Antibody variants against a ketosteroid isomerase-like protein

The starting design was an antibody Fv that sat across a helix and several neighbouring loops of its target, a ketosteroid isomerase-like protein from Microbacteriaceae.

Target sequence: MTDSLPTDRSTSEMTPEVLAAFSDAWTRHDLEALMSHVTDDCVYSASVGPEPGQTWSGKEQVREGFAIMLAFDTGHERHEEENPIIAGPRGAATWSFTGPGPDGTTQTTRGCDIYEFRGGKIARKDAFRKVYQADLHQ

Starting design: VH: QVQLQESGPGLVKPSQTLSLTCSFSGFSLLESFNGVGWIRQPSGKGLEWLAHIFWDDDVAYNPSLKSRLTISKDTSKNQVSLKITSVTAADTAVYFCAHILFLILAMDYWGQGTLVTVSS VL: DIQMTQSTSSLSASVGDRVTITCRASQSVSRILNWYQQKPGKAVKLLIYYASKLQSGVPSRFSGSGSGTDYTLTISSLQQEDFATYFCQQISRGLSTFGQGTKLEIK

Co-folded model of the target and the binder:
């Protein structure tokens, strides 16, 4: 049968409102708000870096990872999909960045996040980015 | 081991275009954690960031110089180039290129620099 | 735009001294703050990244601290080879700014 945690009074699941607050914190570059939405043992895997992407574990490393990725996003307009998927302890959302390209045009990069939730907080954020490399498609 | 080397004309006349090349080894701009930046230093002065380019062709320019700067890469040659148009004596400086490691957002390896003098 | 200020342009010290160099950002840089060492005739060297992390091969007498807008580089016991100019830097994908530099001179 179930082995429920006797001291865990939180039955909070992730809600669209809480996940939207997390997404808004990315848009505002609010590191402390981002950190308020993660579990102490959160795992964050970035959408860039060596395969399979840079990973930070635990609150202190995740703070560093979020700070790096916020700095990486500076100068770009971020968009997140308004209707993310929330399915109990799992979720997904899509996003894009729009910013300057080297030829003076606007460049858009698209990606998505896969989540694990626990107690209304993010326990895992696994980020993926679509890549197009023109010098491989000539 | 990462190495970078700047090359440039040494002497440029006012109003001309300054062209610089950074040749590097020990990393590739095909890898999603690499960038190259350009920095200059006028004699007796501090470091001034000019521009950088990342593996994904994302570029950034110093806002005060943006209209005069163009950065580009040639991934197959492991080179990054910078052009500065309409140069004046204020553009006389030592020019450096540096590797940017995304994972730490720092310029962890620098070239030795190349002096460019703008003189009538 | 983010301004990086090193209010002390020149600092005199003796071998063995503890030295602190300060850097202030015009807005929070969330510990994305680096320190570099420049000596004449030598390549610029990264010392500290993410405010407090020591680059490989840098002696442990160097340390960094700070958060928000206020950052420091500390040399706990100054050595002869540490006389140089020190620069702080903020960096993002869209912008980088260096402080004006602090020249550390022999007293």
């Amino acid at each position: 049968m179930t082995d429920s945690l006797p001291t865990d009074r939180s039955t909070s699941e992730m809600t669209p409102e809480v996940l939207a607050a997390f997404s808004d914190a990315w848009t505002r570059h609010d590191l402390e708000a981002l950190m308020s939405h993660v579990t102490d043992d959160c795992v964050y895997s970035a959408s860039v870096g060596p395969e399979p992407g840079q990973t930070w574990s635990g609150k202190e490393q995740v703070r560093e990872g979020f700070a790096i990725m916020l700095a990486f996003d500076t100068g770009h307009e971020r968009h997140e999909e308004e209707n993310p998927i929330i399915a109990g302890p799992r979720g997904a959302a899509t996003w894009s960045f729009t910013g300057p390209g080297p030829d003076g045009t606007t460049q858009t990069t698209r990606g998505c996040d896969i989540y694990e939730f626990r107690g209304g907080k993010i326990a895992r954020k696994d980020a993926f980015r679509k890549v197009y490399q023109a010098d491989l498609h000539q | 081991q990462v190495q970078l080397q700047e090359s440039g004309p040494g002497l440029v006349k006012p109003s001309q275009t300054l062209s610089l090349t950074c040749s590097f080894s020990g990393f590739s701009l095909l890898e999603s954690f690499n960038g190259v930046g350009w920095i200059r230093q006028p004699s007796g002065k501090g470091l001034e960031w000019l521009a950088h380019i990342f593996w994904d062709d994302d570029v950034a320019y110093n806002p005060s110089l943006k209209s005069r700067l163009t950065i580009s890469k040639d991934t197959s040659k492991n080179q990054v180039s910078l052009k500065i148009t309409s140069v004046t004596a204020a553009d006389t400086a030592v020019y450096f290129c540096a590797h940017i490691l995304f994972l730490i957002l720092a310029m962890d390896y620098w070239g030795q620099g190349t002096l460019v003098t703008v003189s009538s | 735009d983010i301004q990086m200020t090193q209010s002390t342009s020149s600092l005199s010290a003796s071998v063995g001294d503890r030295v602190t160099i300060t850097c202030r950002a015009s807005q929070s840089v969330s510990r994305i703050l680096n320190w570099y060492q420049q000596k004449p005739g030598k390549a610029v060297k990264l010392l500290i990244y993410y405010a407090s992390k020591l680059q490989s091969g840098v002696p442990s007498r160097f340390s960094g601290s700070g958060s928000g807008t206020d950052y420091t580089l500390t040399i706990s016991s100054l050595q002869q080879e540490d006389f140089a100019t020190y620069f702080c830097q903020q960096i993002s994908r869209g912008l980088s700014t260096f402080g004006q530099g602090t020249k550390l001179e022999i007293k």

Antibody residues are marked heavy or light, and numbering is sequential along each chain. Light Ile32 and heavy Leu105 lay against the target helix around Ile68 and Ala71, while heavy Trp55 and Phe102 met target Val48 and Phe72. Light Lys53 formed a salt bridge with target Glu64. All structures and binding effects here were computed, not measured. Each candidate was made from, and compared with, the best design so far, called the template.

1. With light Ile32 changed to Thr, the antibody was predicted to associate far less readily than the template. In CDR-L1, isoleucine had rested against target Ala67, Ile68 and Ala71; with threonine, the complex could not be placed reliably. A smaller, more polar side chain probably suited this nonpolar helix face poorly.

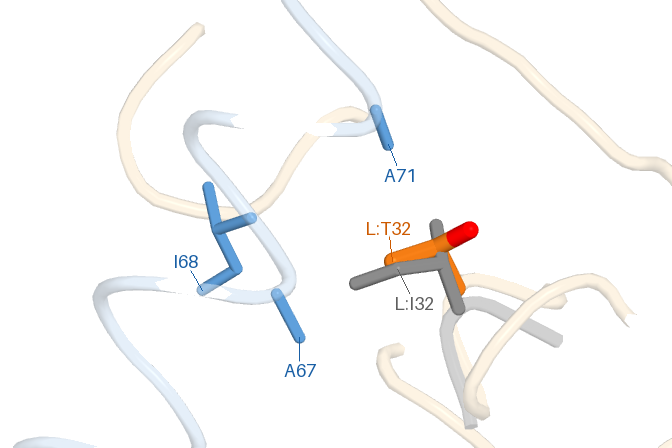
Light Ile32 to Thr, with the old side chain gray, the new one orange, and target Ala67, Ile68 and Ala71 blue. Only one of the repeated predictions is pictured each time, with dashes for its possible hydrogen bonds; only those that persist from model to model count as bonds in the text.

2. The predicted effect of heavy Leu105 to Ala on binding was an improvement. This CDR-H3 leucine had leaned on target Ile68 and Ala71, whereas alanine found no consistent partner. Hydrogen bonds from heavy Thr75 to target Asp135 and light Gly94 to target Thr74 also disappeared, so the contacts did not explain the gain. This candidate became the template.

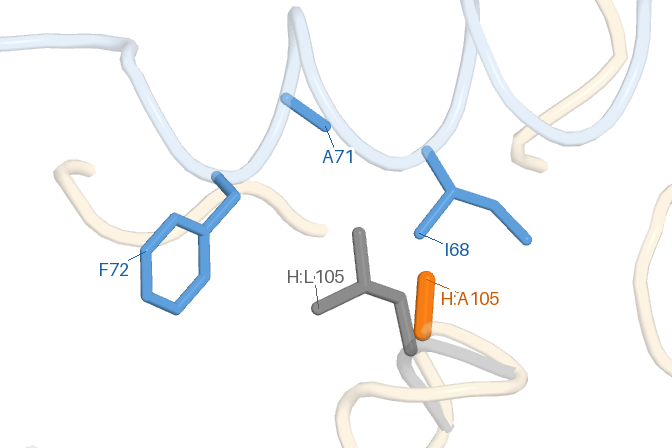
Heavy Leu105 to Ala beside target Ile68, Ala71 and Phe72.

3. Heavy Val59 to Leu made essentially no difference to modelled complex formation. In CDR-H2, valine had grazed target Pro100, and leucine merely grazed Pro102 instead. Although heavy Thr75 regained its hydrogen bond to target Asp135, the template kept valine.

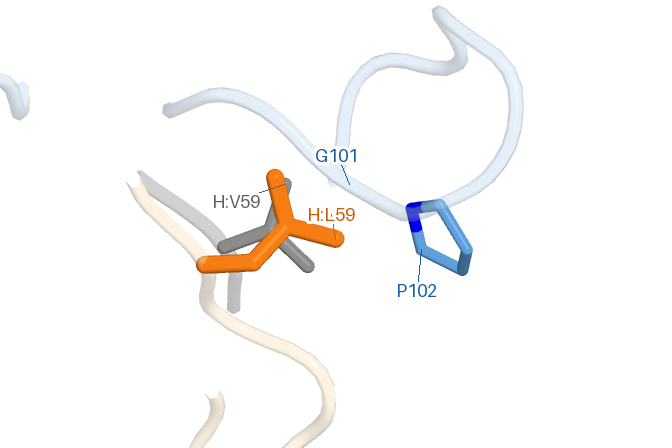
Heavy Val59 to Leu near target Gly101 and Pro102.

4. The light Ile32 to Met candidate was predicted to bind much less readily than the template. Isoleucine had covered target Ala67 and Ile68, but methionine yielded no trustworthy arrangement and was dropped. Since methionine is also nonpolar, the site seemed to need isoleucine's compact, branched shape as well as its hydrophobicity.

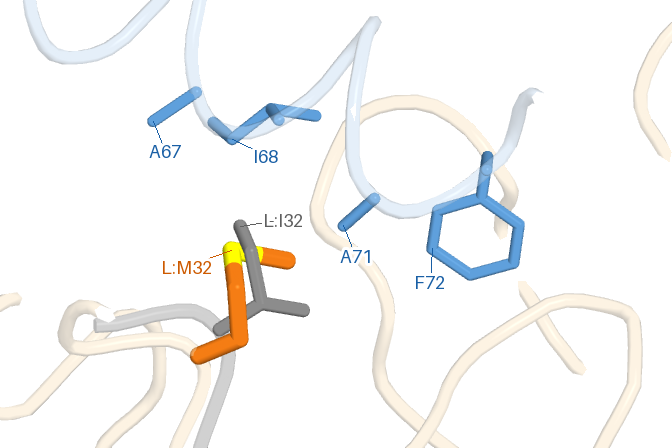
Light Ile32 to Met with target Ala67, Ile68, Ala71 and Phe72.

5. For light Ser30 to Asn, the computed effect on binding was an improvement. The CDR-L1 serine had only brushed target Leu31 and Ala67; asparagine settled against Leu31, perhaps through its longer reach. Light Arg93 also recovered its contact with target His76, and light Gly94 its backbone hydrogen bond with target Thr74. The edit was carried forward.

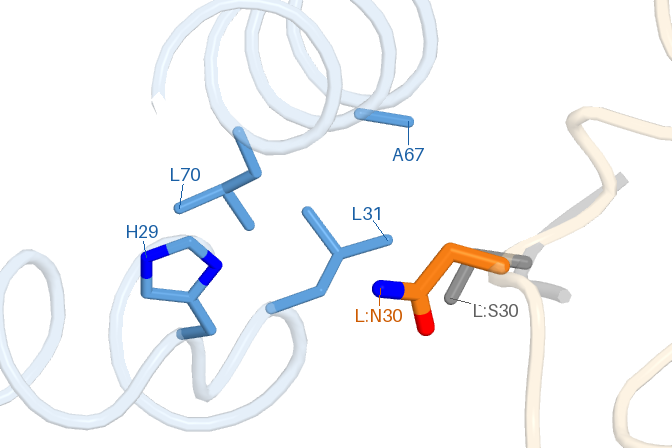
Light Ser30 to Asn among target His29, Leu31, Ala67 and Leu70.

6. Heavy Phe33 to Glu left predicted complex formation about the same. The CDR-H1 ring had lain over target Gly49 and Pro50, and glutamate retained only Gly49. Heavy Leu103 picked up target Val48 while heavy Phe102 lost target Ile68, possibly an even trade. The template was unchanged.

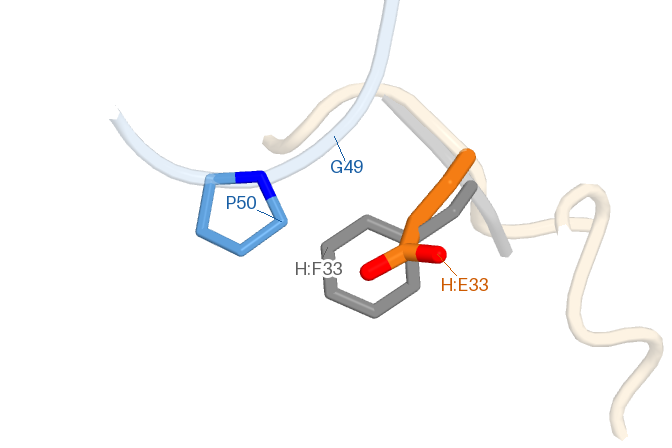
Heavy Phe33 to Glu beside target Gly49 and Pro50.

7. With light Arg93 changed to Gly, the antibody was expected to associate more readily than the template. The CDR-L3 arginine had contacted target Phe72 and His76, but held its positive charge near target Arg129. Glycine kept the backbone hydrogen bond to target Ala71 and added another to Leu70. The pose shifted, bringing heavy His52 onto target Phe72 and heavy Ile53 onto target Pro102, at the cost of hydrogen bonds from heavy Ser32 and Asp58. Relief of charge repulsion, or a freer backbone, may have helped. This became the template.

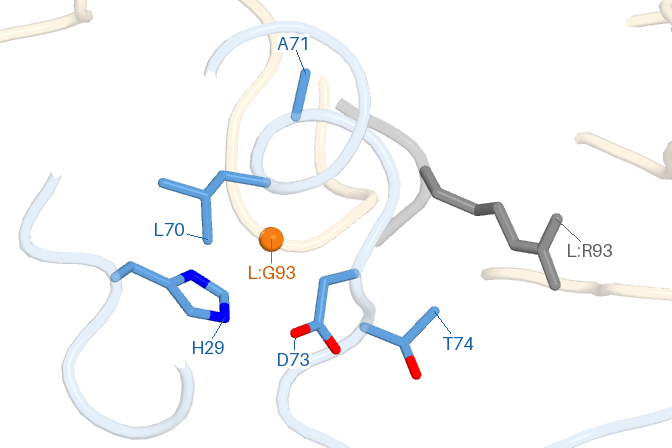
Light Arg93 to Gly near target Leu70, Ala71 and Thr74, with the old binder laid onto the new pose.

8. Heavy Phe33 to Glu, made on this newer template, improved predicted binding. Phenylalanine had pressed against target Val48, Gly49 and Pro50, which glutamate only skimmed. Nearby, however, heavy Leu29 gained a backbone hydrogen bond to target Gln133, heavy Leu30 reached target Leu136, and heavy Ser32 bonded again to target Gly49. Removing the ring may have let CDR-H1 settle in a way the earlier pose had not allowed. The edit was kept.

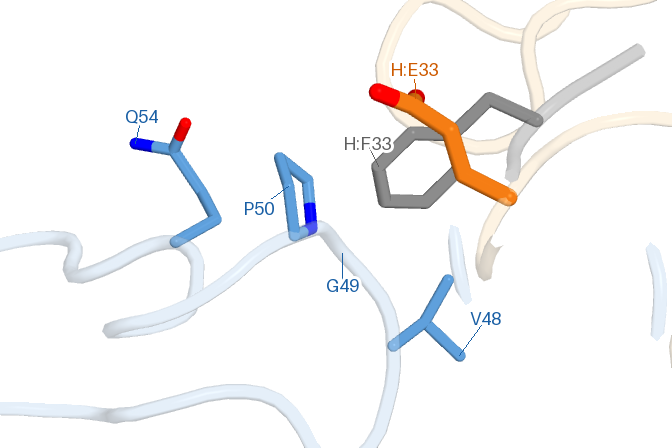
Heavy Phe33 to Glu with target Val48, Gly49, Pro50 and Gln54.

9. Light Ile32 to Tyr brought a large loss in modelled complex formation. Isoleucine had fitted against target Ala67, Ile68 and Ala71, whereas tyrosine held no lasting contact, and light Gly93 lost its bond to target Leu70. The ring was probably too bulky for a site that had also tolerated neither threonine nor methionine. Isoleucine stayed.

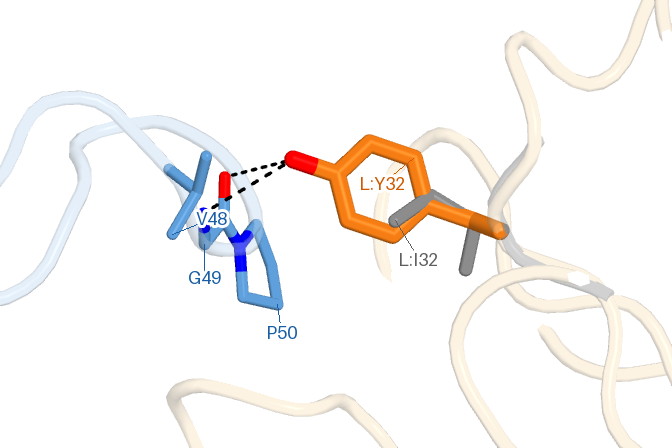
Light Ile32 to Tyr with target Val48, Gly49 and Pro50, the old binder superimposed on the new pose.

10. The heavy Ser32 to Asn candidate was predicted to associate about as readily as the template. Serine had touched target Gly49 and hydrogen-bonded to its backbone; asparagine bonded to that backbone through its own. Either link apparently served CDR-H1, and serine remained.

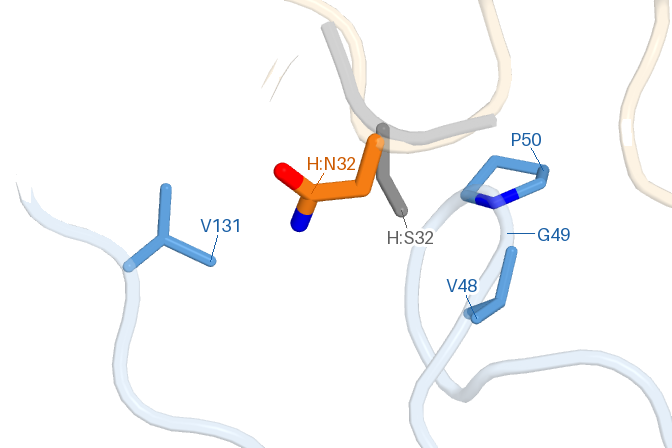
Heavy Ser32 to Asn near target Val48, Gly49, Pro50 and Val131.

11. The computed effect of heavy Asp58 to Ser on binding was neutral. By now this CDR-H2 aspartate only skirted target residues including His76, Pro100 and Gln107, and serine was similarly peripheral. The charge seemed to contribute little, and the edit was not adopted.

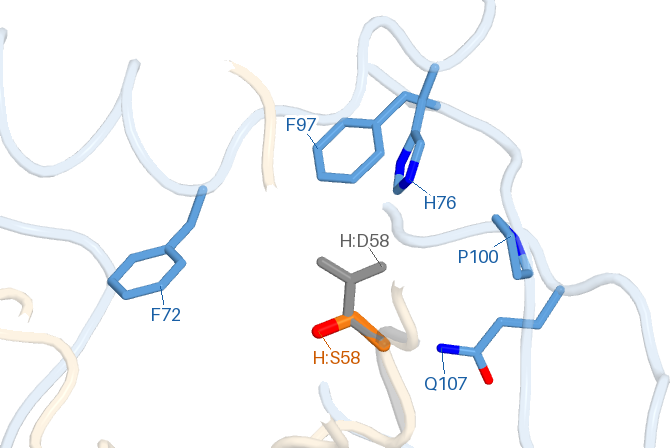
Heavy Asp58 to Ser among target Phe72, His76, Phe97, Pro100 and Gln107.

12. For heavy Val59 to Asn, the predicted consequence for complex formation was a loss. In the current pose, valine lay along target Pro100, Gly101 and Pro102, with a backbone hydrogen bond to Pro100. Asparagine scarcely reached target Thr74 and Pro100, and heavy Ile53, Asp56 and Asp57 lost contacts too. Its polar amide probably matched the proline-rich surface poorly. The template stood.

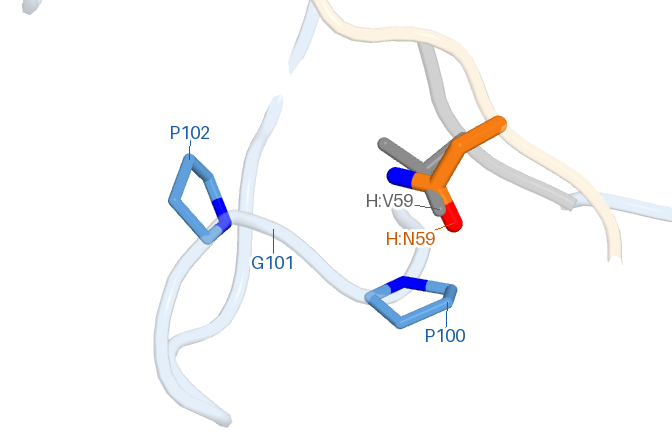
Heavy Val59 to Asn beside target Pro100, Gly101 and Pro102.

13. With heavy Val59 changed to Thr, the antibody was expected to bind about as readily as the template. Threonine preserved the backbone bond and the packing against target Pro100 and Gly101, though not Pro102, while heavy Tyr61 gained contact with target Pro100. Its valine-like branching plausibly supplied what asparagine had lacked. Valine was retained.

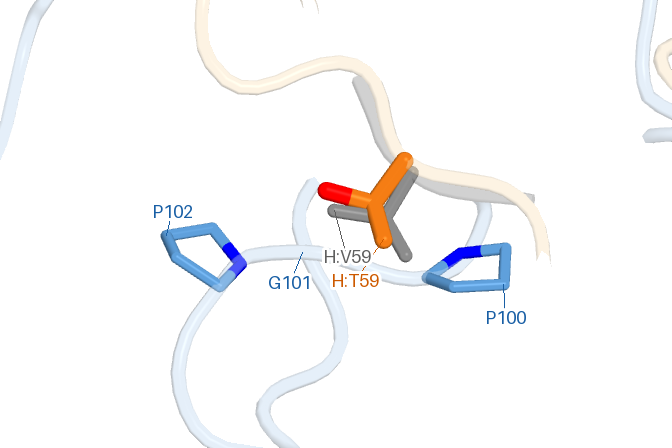
Heavy Val59 to Thr beside target Pro100, Gly101 and Pro102.

14. Judged against the template, heavy Trp55 to Phe had a neutral effect on predicted binding. Phenylalanine kept this CDR-H2 position's contact with target Val48 and its backbone hydrogen bond to target Gln133, and also reached Val131. A smaller aromatic ring appeared sufficient, but tryptophan stayed.

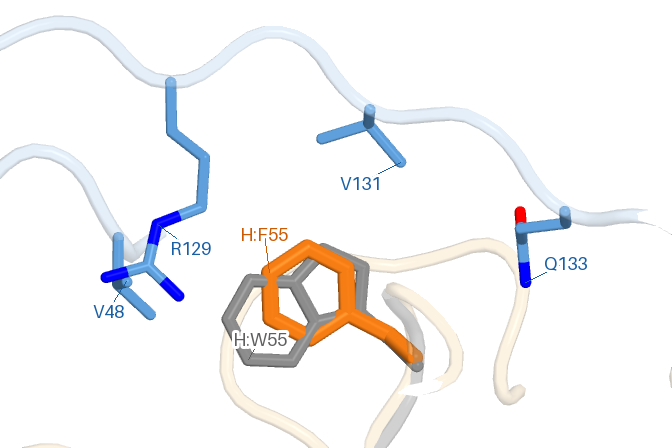
Heavy Trp55 to Phe with target Val48, Arg129, Val131 and Gln133.

15. Heavy Tyr61 to Val made no appreciable difference to computed complex formation. The CDR-H2 tyrosine had only glanced off target Pro100, Gly101 and Gly104, so little seemed lost when valine made no persistent contact. The template was unchanged.

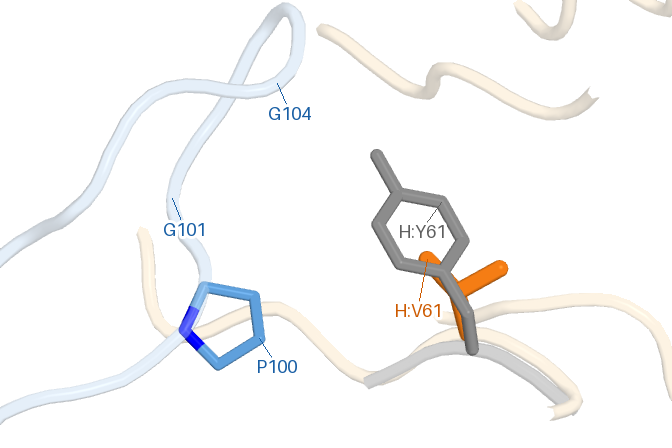
Heavy Tyr61 to Val near target Pro100, Gly101 and Gly104.

The best design overall combined heavy Leu105 to Ala, light Ser30 to Asn, light Arg93 to Gly and heavy Phe33 to Glu. It was predicted to bind far better than the start, with a confidently modelled interface.

Final design: VH: QVQLQESGPGLVKPSQTLSLTCSFSGFSLLESENGVGWIRQPSGKGLEWLAHIFWDDDVAYNPSLKSRLTISKDTSKNQVSLKITSVTAADTAVYFCAHILFLIAAMDYWGQGTLVTVSS VL: DIQMTQSTSSLSASVGDRVTITCRASQSVNRILNWYQQKPGKAVKLLIYYASKLQSGVPSRFSGSGSGTDYTLTISSLQQEDFATYFCQQISGGLSTFGQGTKLEIK

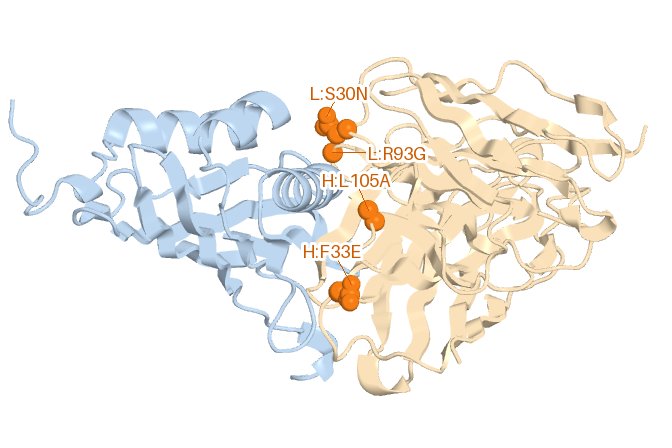
The whole final complex, with the target pale blue, the binder pale orange and side chains that differ from the start as orange spheres.

Against this target, the predictions favored closely fitted nonpolar packing on the helix. Light 32 was the most demanding position tested, preferring isoleucine to smaller polar, flexible or aromatic replacements. Around it, they favored asparagine at light 30, a small alanine at heavy 105, which ultimately touched target Phe72, and glycine at light 93, bonding through its backbone. Heavy Phe102 against target Val48, Ile68, Met69 and Phe72 also carried the modelled interface, as did salt bridges from heavy Asp56, heavy Lys73 and light Lys53 to target Arg129, Asp135 and Glu64 respectively, though none of these was varied.

Along the target's proline-rich stretch, the predictions favored valine or threonine at heavy 59. Either aromatic tested served at heavy 55, and heavy 32, 58 and 61 tolerated their edits. The choices to avoid were replacing light Ile32, putting asparagine at heavy 59, and keeping light Arg93 near the target's Arg129. Glutamate was favored over phenylalanine at heavy 33 only after the pose had shifted, so an edit's predicted value depended on the template that received it.